Researcher: The target is bacterial ribosome-binding factor A, which helps the small ribosomal subunit mature. Its sequence is: MNFEVIDAMARQRRVYKIAEQIRSTIATRLLRLSDPRINMITVTSVHLSGDLRLAKIYWTATDGKKRIDEIEDGLASATGVLKRAIGSELKMKFVPELRFYYDDTLDLQEETVKLLKKVGVLKE

The starting binder is a 113-residue nanobody: DVQLQASGGGSVQAGGSLRLSCVASQNVFSEGTKGWYRQVPGSQRERVALIVGRIIDYAGSVEGRFTISRDNAKNSIYLQMNNLKPEDSAVYYCRAVLRGPYWGQGTQVTVSS

Predicted starting complex, target first:
């Protein structure tokens, strides 16, 4: 294993560690916000870019698809507070840009199950 | 900055069809929530059709009649509106959330009896 591979593995571990810290910080701070649009959402994952400039934050909520407009508006309003929490908690000088994405995993599974039942593939 | 241009509105008789288009000045329809909303004067803007990740969500009042689609190569989304009813009359707005939100300026749809 050469130095370039070892160094790349170390950078990847650092990015993963920071992403998890961002996830935890955001999840904790959202619980403390008084904004009813967003204080009950669940952060499912954070994907941080290798240059640490962009964090993609995936979220879900009960009936989240039906509330997507209000939740996205609430997250946009809270971005400043969330970035300040990340900067303070992680001691980062350059806090990444935050982009929020609805986690469609369960919705997609439900649509797939419905389709398979409709065409008779699933009977059990 | 990102601009969304909505077009394709007009006047049509009940039962008719229209196709709305929304073109973005940048690639903002490739990810995130995007779609169509409508507003009648004096009412709140309501959701019509959204692409949310890999799924599509329609308002119950338009399901089966309206179809949303996307063309990433043209930075565009579309709304095919079939079997139009007078209650579909509204200003229709497109929206993109990626790096935004961004809203189009709206296109008027008028359906006469």
């Amino acid at each position: 294993m050469n130095f370039e591979v070892i160094d790349a593995m170390a950078r990847q571990r650092r990015v993963y560690k920071i992403a998890e810290q961002i996830r935890s910080t955001i999840a904790t701070r959202l619980l403390r916000l008084s904004d009813p649009r967003i204080n009950m959402i669940t952060v499912t994952s954070v994907h941080l870019s290798g240059d640490l400039r962009l964090a993609k934050i995936y979220w879900t909520a009960t009936d989240g698809k039906k509330r997507i407009d209000e939740i996205e508006d609430g997250l946009a309003s809270a971005t400043g507070v969330l970035k300040r929490a990340i900067g303070s908690e992680l001691k980062m000088k350059f806090v990444p840009e935050l982009r929020f994405y609805y986690d469609d995993t369960l919705d997609l599974q439900e649509e797939t199950v419905k389709l398979l039942k409709k065409v008779g593939v699933l009977k059990e | 900055d990102v601009q969304l241009q909505a077009s394709g509105g007009g006047s049509v008789q009940a039962g008719g069809s229209l196709r709305l288009s929304c073109v973005a000045s940048q690639n903002v329809f490739s990810e995130g929530t995007k779609g169509w909303y409508r507003q009648v004067p004096g009412s709140q803007r309501e959701r019509v059709a959204l692409i949310v990740g890999r799924i599509i969500d329609y308002a119950g009042s338009v399901e089966g009649r309206f179809t949303i689609s996307r063309d990433n190569a043209k930075n565009s989304i579309y709304l095919q509106m079939n079997n139009l009813k007078p209650e579909d009359s509204a200003v229709y707005y497109c929206r993109a959330v990626l790096r935004g939100p961004y809203w189009g300026q709206g296109t008027q749809v008028t359906v006469s009896s």

Where does it sit on the target?

Modeller: The site spans a helical stretch from Lys65 to Ala76, strand residues including Lys56 and Glu97 to Tyr102, the loop residue Asp104, and helical Asp107 and Leu108. Numbering is sequential along each chain, without an antibody scheme. All structures and effects on binding here are computed, not measured. Each candidate carries one replacement in the binder and is compared with the template, the best design so far.

Researcher: How does Arg54Val, in CDR2, rate as a change to binding?

Modeller: Very harmful, the predictions say. The binder's Arg54 forms a salt bridge and a backbone hydrogen bond with target Asp104, and lies against both Asp104 and Leu108. With valine, no reliable bound arrangement emerges. A short, uncharged side chain presumably cannot stand in for one that reaches both an acid and a hydrophobic neighbour.

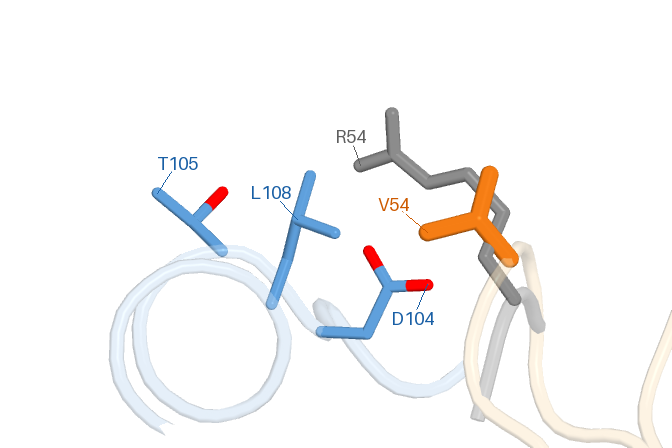
Arg54Val near target Asp104, Thr105 and Leu108, with the old side chain gray, the new one orange and target residues blue. Only one of the repeated predictions is pictured each time, with dashes for its possible hydrogen bonds; the text counts only contacts that most of the models share.

Researcher: Does Arg54His give better affinity than the template?

Modeller: No, predicted affinity is poorer. Histidine keeps the backbone hydrogen bond to target Asp104 and the contact with Leu108, and binder Thr33 gains contact with target Ile68. But the salt bridge becomes an ordinary hydrogen bond and the packing on Asp104 goes, suggesting that arginine's charge and reach matter.

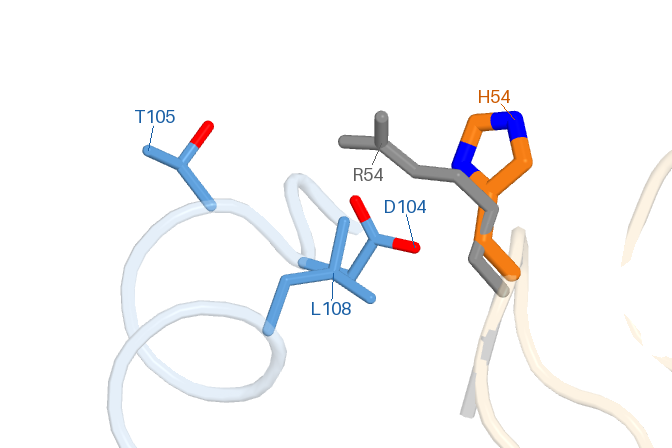
Arg54His beside target Asp104, Thr105 and Leu108.

Researcher: Consider Val52Ile, also in CDR2. Does it raise, lower or preserve binding?

Modeller: It raises predicted binding. Valine rests against target Tyr102, while isoleucine also reaches Lys65 and Ile68. Its extra carbon probably fills spare room between these side chains. The binder's framework Arg47 also gains a salt bridge to target Asp69. This candidate becomes the template.

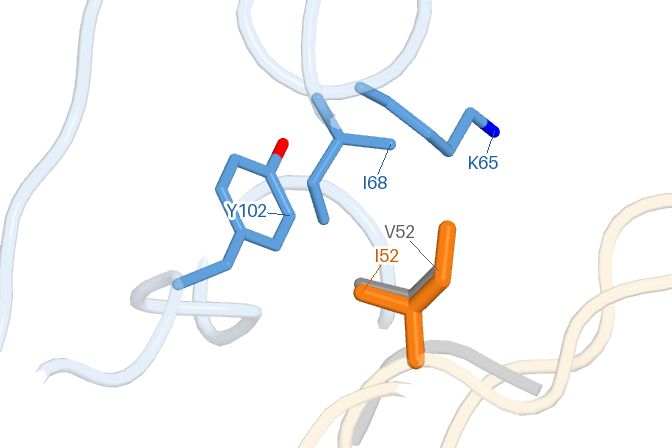
Val52Ile among target Lys65, Ile68 and Tyr102.

Researcher: Does the Val97Ala candidate, changed in CDR3, lose or gain affinity?

Modeller: Neither, by prediction. Valine leans on target Glu72, which alanine only grazes. Binder Arg95 picks up a salt bridge to Glu72, while Arg47 loses its bridge to target Asp69. These shifts may cancel, or valine's contact may be worth little. The template keeps Val97.

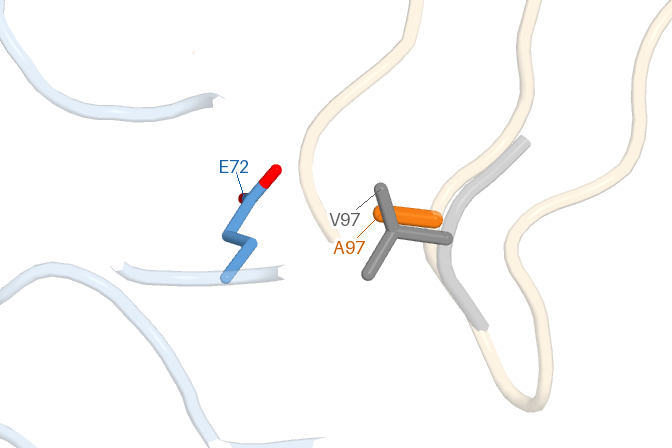
Val97Ala next to target Glu72.

Researcher: What does Ile55Val, in CDR2, do to affinity?

Modeller: It lowers the computed affinity. Here isoleucine contacts target Lys65, Asp107, Leu108 and Glu111, whereas valine retains only Asp107 and Leu108. The smaller side chain probably covers too little of this surface, so Ile55 stays.

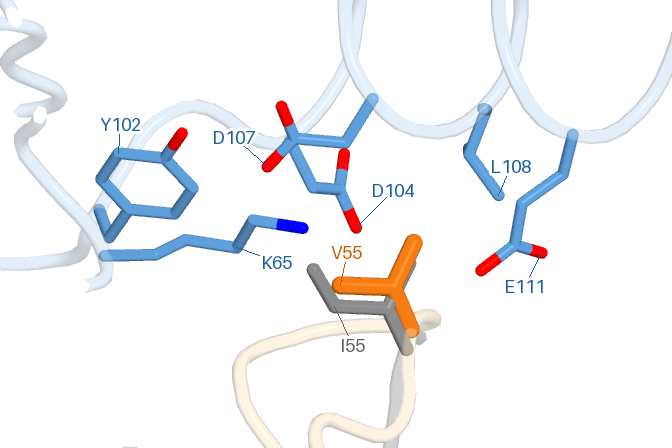
Ile55Val with target Lys65, Asp107, Leu108 and Glu111 among its neighbours.

Researcher: How would you rate Arg95His, in CDR3?

Modeller: Most likely very harmful to predicted binding. The template's Arg95 forms salt bridges with target Asp69 and Asp73, on an acidic helix face that includes Glu72. With histidine, the complex cannot be placed with confidence. Being shorter and mostly neutral, it is probably a poor partner for clustered acids.

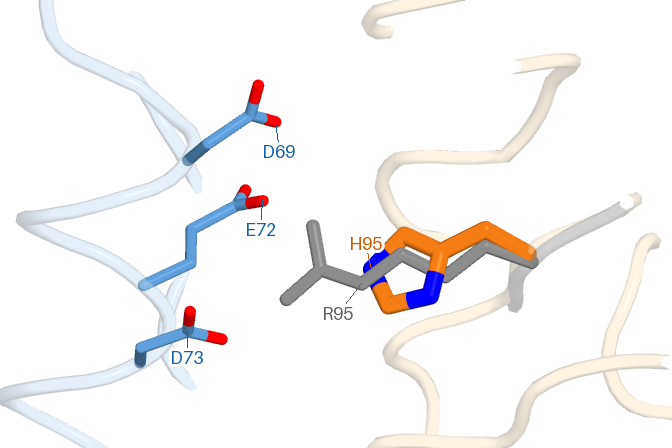
Arg95His, laid onto the earlier design's pose, near target Asp69, Glu72 and Asp73.

Researcher: Is affinity better with Arg54Asn than with the template?

Modeller: No, it is predicted to be far poorer. Arginine's salt bridge to target Asp104 and its contact with Leu108 give way to a model with no dependable binding position. Asparagine can form hydrogen bonds, but like valine and histidine it lacks arginine's length and steady positive charge. Polarity alone seems insufficient.

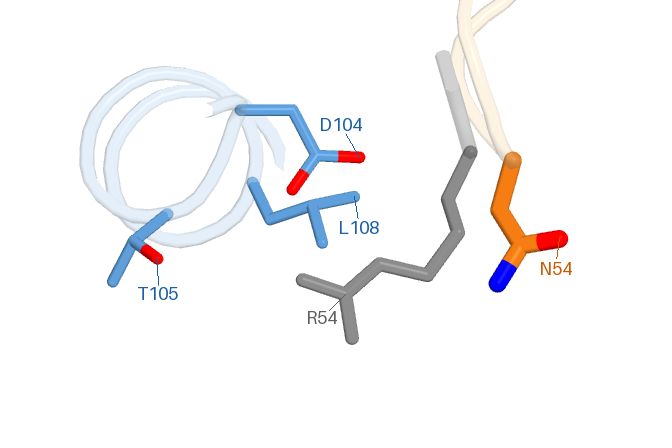
Arg54Asn, laid onto the earlier design's pose, near target Asp104, Thr105 and Leu108.

Researcher: Take Arg99Asn, in CDR3. Is binding raised, lowered or preserved?

Modeller: Raised, in the model. The binder's Arg99 presses against the target's own Arg99, putting positive charges close together. Asparagine sits against target Glu97 instead, and relief of that repulsion plausibly contributes. Meanwhile, binder Arg95 gains a salt bridge to target Glu72, and binder Val97 loses contact with that acid. Asn99 joins Ile52 in the template.

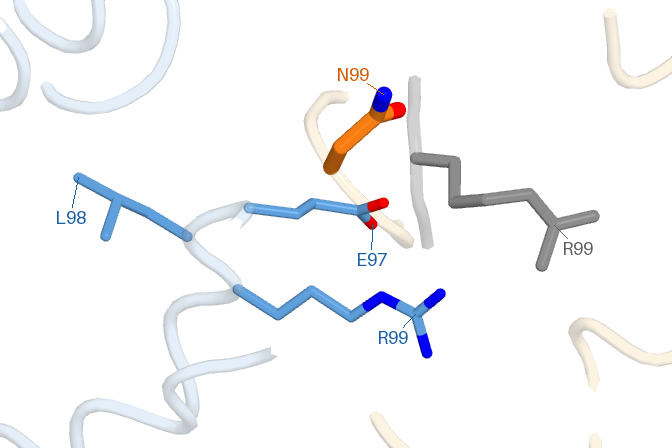
Arg99Asn facing target Glu97, Leu98 and Arg99.

Researcher: Is affinity lost or gained with Ile55Pro?

Modeller: The prediction is a large loss. In the current template, isoleucine lies on target Asp107 and Leu108. Proline touches Asp104 and Asp107 but gives up Leu108. As with valine, a shorter reach may be to blame, and proline's ring may also constrain the backbone right beside binder Arg54.

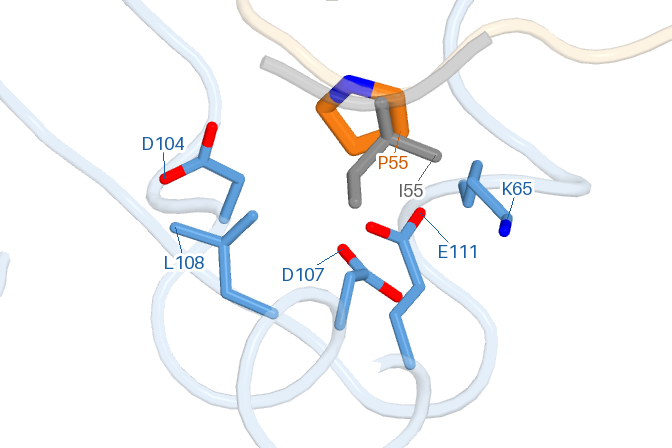
Ile55Pro near target Asp104, Asp107 and Leu108.

Researcher: What effect does Gly100Lys, in CDR3, have on affinity?

Modeller: Predicted affinity rises. Glycine and lysine both only brush target Ala76, so direct contacts do not explain it. The neighbouring binder Pro101 now settles against target Glu72. Replacing a flexible glycine may steady the loop, and a positive charge may suit the acidic helix, but both are inferences. Lys100 enters the template.

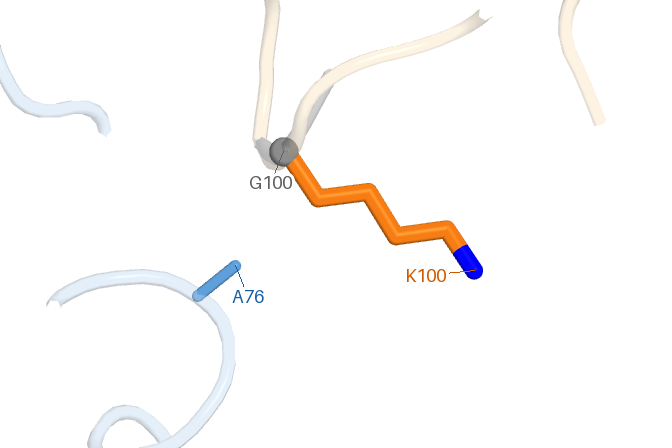
Gly100Lys close to target Ala76.

Researcher: How does Glu31Gln, in CDR1, rate?

Modeller: Neutral for predicted binding, most likely. Glutamate forms a salt bridge with target Lys56, and both hydrogen-bonds to and rests on target Tyr101. Glutamine still rests on Tyr101 but hydrogen-bonds to Lys56 and Tyr58. These polar contacts apparently make up for the lost charge. The template keeps Glu31.

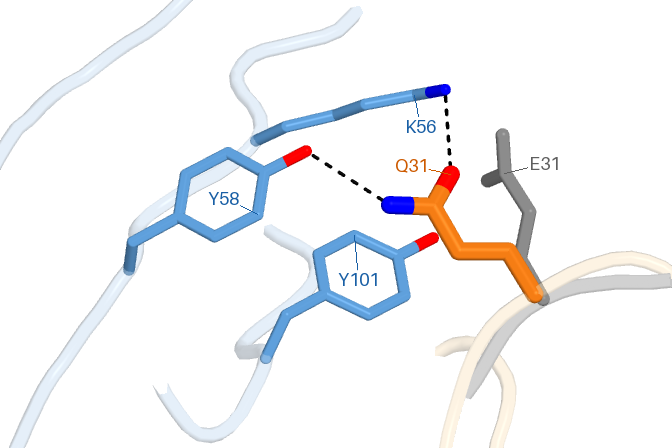
Glu31Gln with target Lys56, Tyr58 and Tyr101.

Researcher: Does Thr33His, also in CDR1, improve on the template's affinity?

Modeller: No, the modelled affinity is poorer. Threonine nestles against target Ile68 and Glu72 and hydrogen-bonds to Glu72. Histidine keeps all that and adds a hydrogen bond to Asp69, while binder Arg95 and Val97 gain packing on target Asp69 and Glu72, respectively. The contacts do not explain the decline, though the larger ring may fit less comfortably.

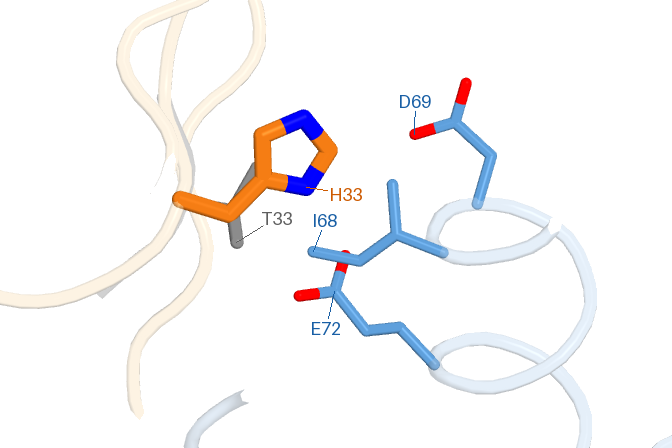
Thr33His against target Ile68, Asp69 and Glu72.

Researcher: Consider Asn99Leu. Does binding go up, go down or hold?

Modeller: It is expected to go down. Asparagine contacts target Glu97, whereas leucine shifts to target Arg99, where the original arginine sat. Leucine is uncharged too, so avoiding repulsion is probably only part of asparagine's advantage. A small polar group seems to suit these charged surroundings better than a hydrophobic one.

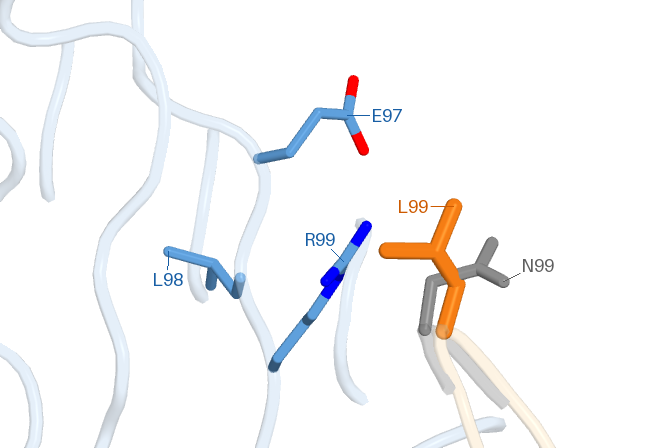
Asn99Leu facing target Glu97, Leu98 and Arg99.

Researcher: Does the Glu31Asp candidate gain or lose affinity?

Modeller: Neither gain nor loss is predicted. Although shorter, aspartate preserves the salt bridge to target Lys56 and both the hydrogen bond and packing with Tyr101. Together with glutamine, this suggests some freedom among polar side chains here. Glu31 remains.

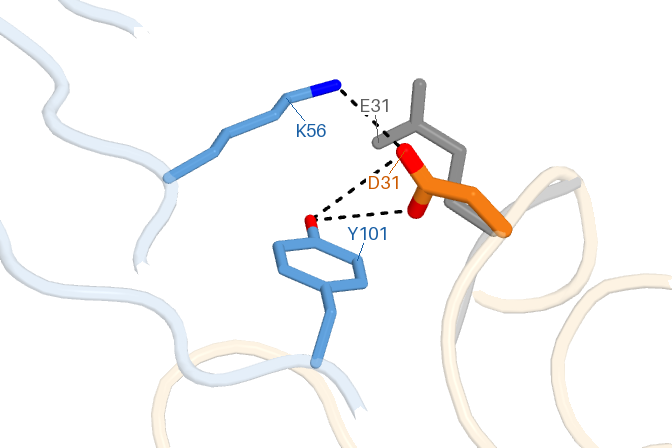
Glu31Asp with target Lys56 and Tyr101.

Researcher: What does Leu98Phe, in CDR3, do to affinity?

Modeller: Nothing meaningful; predicted affinity holds steady. Both side chains lie against target Arg99, and with phenylalanine binder Val97 regains contact with target Glu72. An aromatic ring can stack on arginine, but it shows no advantage here, so the template retains leucine.

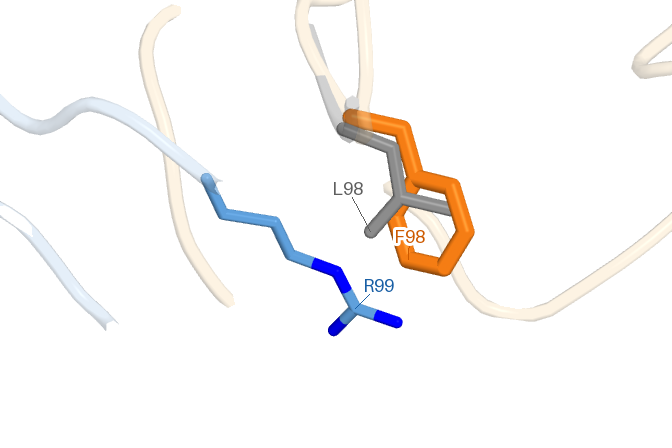
Leu98Phe against target Arg99.

Researcher: How would you rate Asp57Thr, in CDR2?

Modeller: Probably neutral, going by the predictions. Aspartate forms a salt bridge with target Lys65 in the starting design, but hardly reaches it in this template. Threonine makes no consistent target contact, and binder Thr33 loses touch with target Ile68. Position 57 appears to contribute little by now, and Asp57 stays.

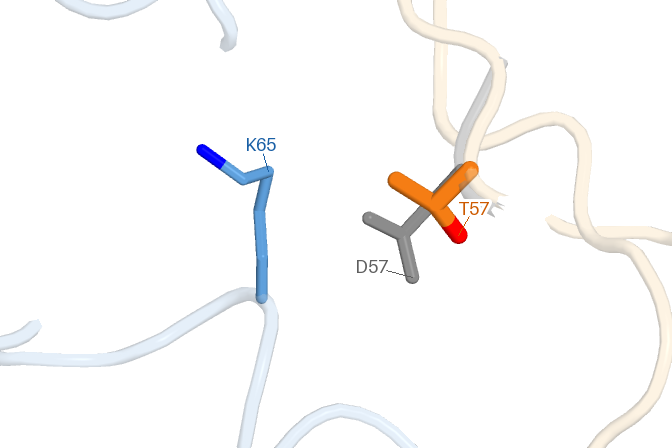
Asp57Thr near target Lys65.

Researcher: Does Thr33Pro give better affinity than the template?

Modeller: No, computed affinity is far poorer. Proline still sits against target Ile68 and Glu72 but has no hydroxyl to hydrogen-bond with Glu72. Elsewhere, binder Arg47 loses its hydrogen bond to the target's Lys66 backbone, binder Arg54 its packing on Asp104, and binder Pro101 its contact with Glu72. Such scattered losses suggest that proline disturbs how the whole binder is seated.

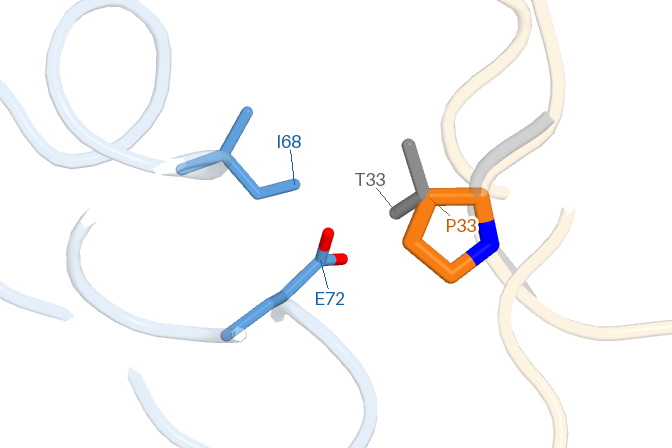
Thr33Pro against target Ile68 and Glu72.

Researcher: Which design is best overall?

Modeller: The template carrying Val52Ile, Arg99Asn and Gly100Lys. Its interface is modelled with confidence, and it is predicted to bind far better than the starting design. Its sequence is: DVQLQASGGGSVQAGGSLRLSCVASQNVFSEGTKGWYRQVPGSQRERVALIIGRIIDYAGSVEGRFTISRDNAKNSIYLQMNNLKPEDSAVYYCRAVLNKPYWGQGTQVTVSS

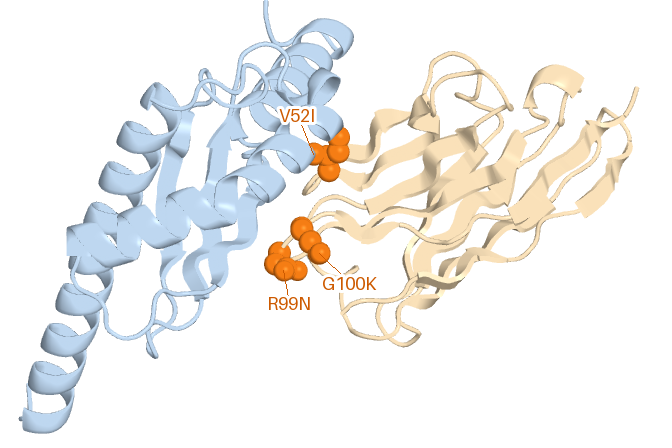
The whole final complex, with the target pale blue, the binder pale orange and the side chains that differ from the start as orange spheres.

Researcher: What does this target want from a binder?

Modeller: The predictions favor long, positive side chains facing its acids: binder Arg95 at target Asp69, Glu72 and Asp73, and binder Arg54 at target Asp104. Framework Tyr37 and Arg47 also engage target Asp69, though no replacement probes them. Isoleucine is favored at binder position 52, between target Lys65, Ile68 and Tyr102, and at 55, by the target's Asp107 helix. Position 33 does best with small, hydrogen-bonding threonine, and 99 with neutral, polar asparagine. Lysine is preferred to glycine at 100, for uncertain reasons. Binder positions 31, 57, 97 and 98 tolerate the replacements tried.

The predictions argue against replacing Arg54 or Arg95 with shorter, neutral residues, shrinking Ile55, putting proline at 33 or 55 or histidine at 33, and setting arginine or leucine at binder position 99, opposite the target's Arg99.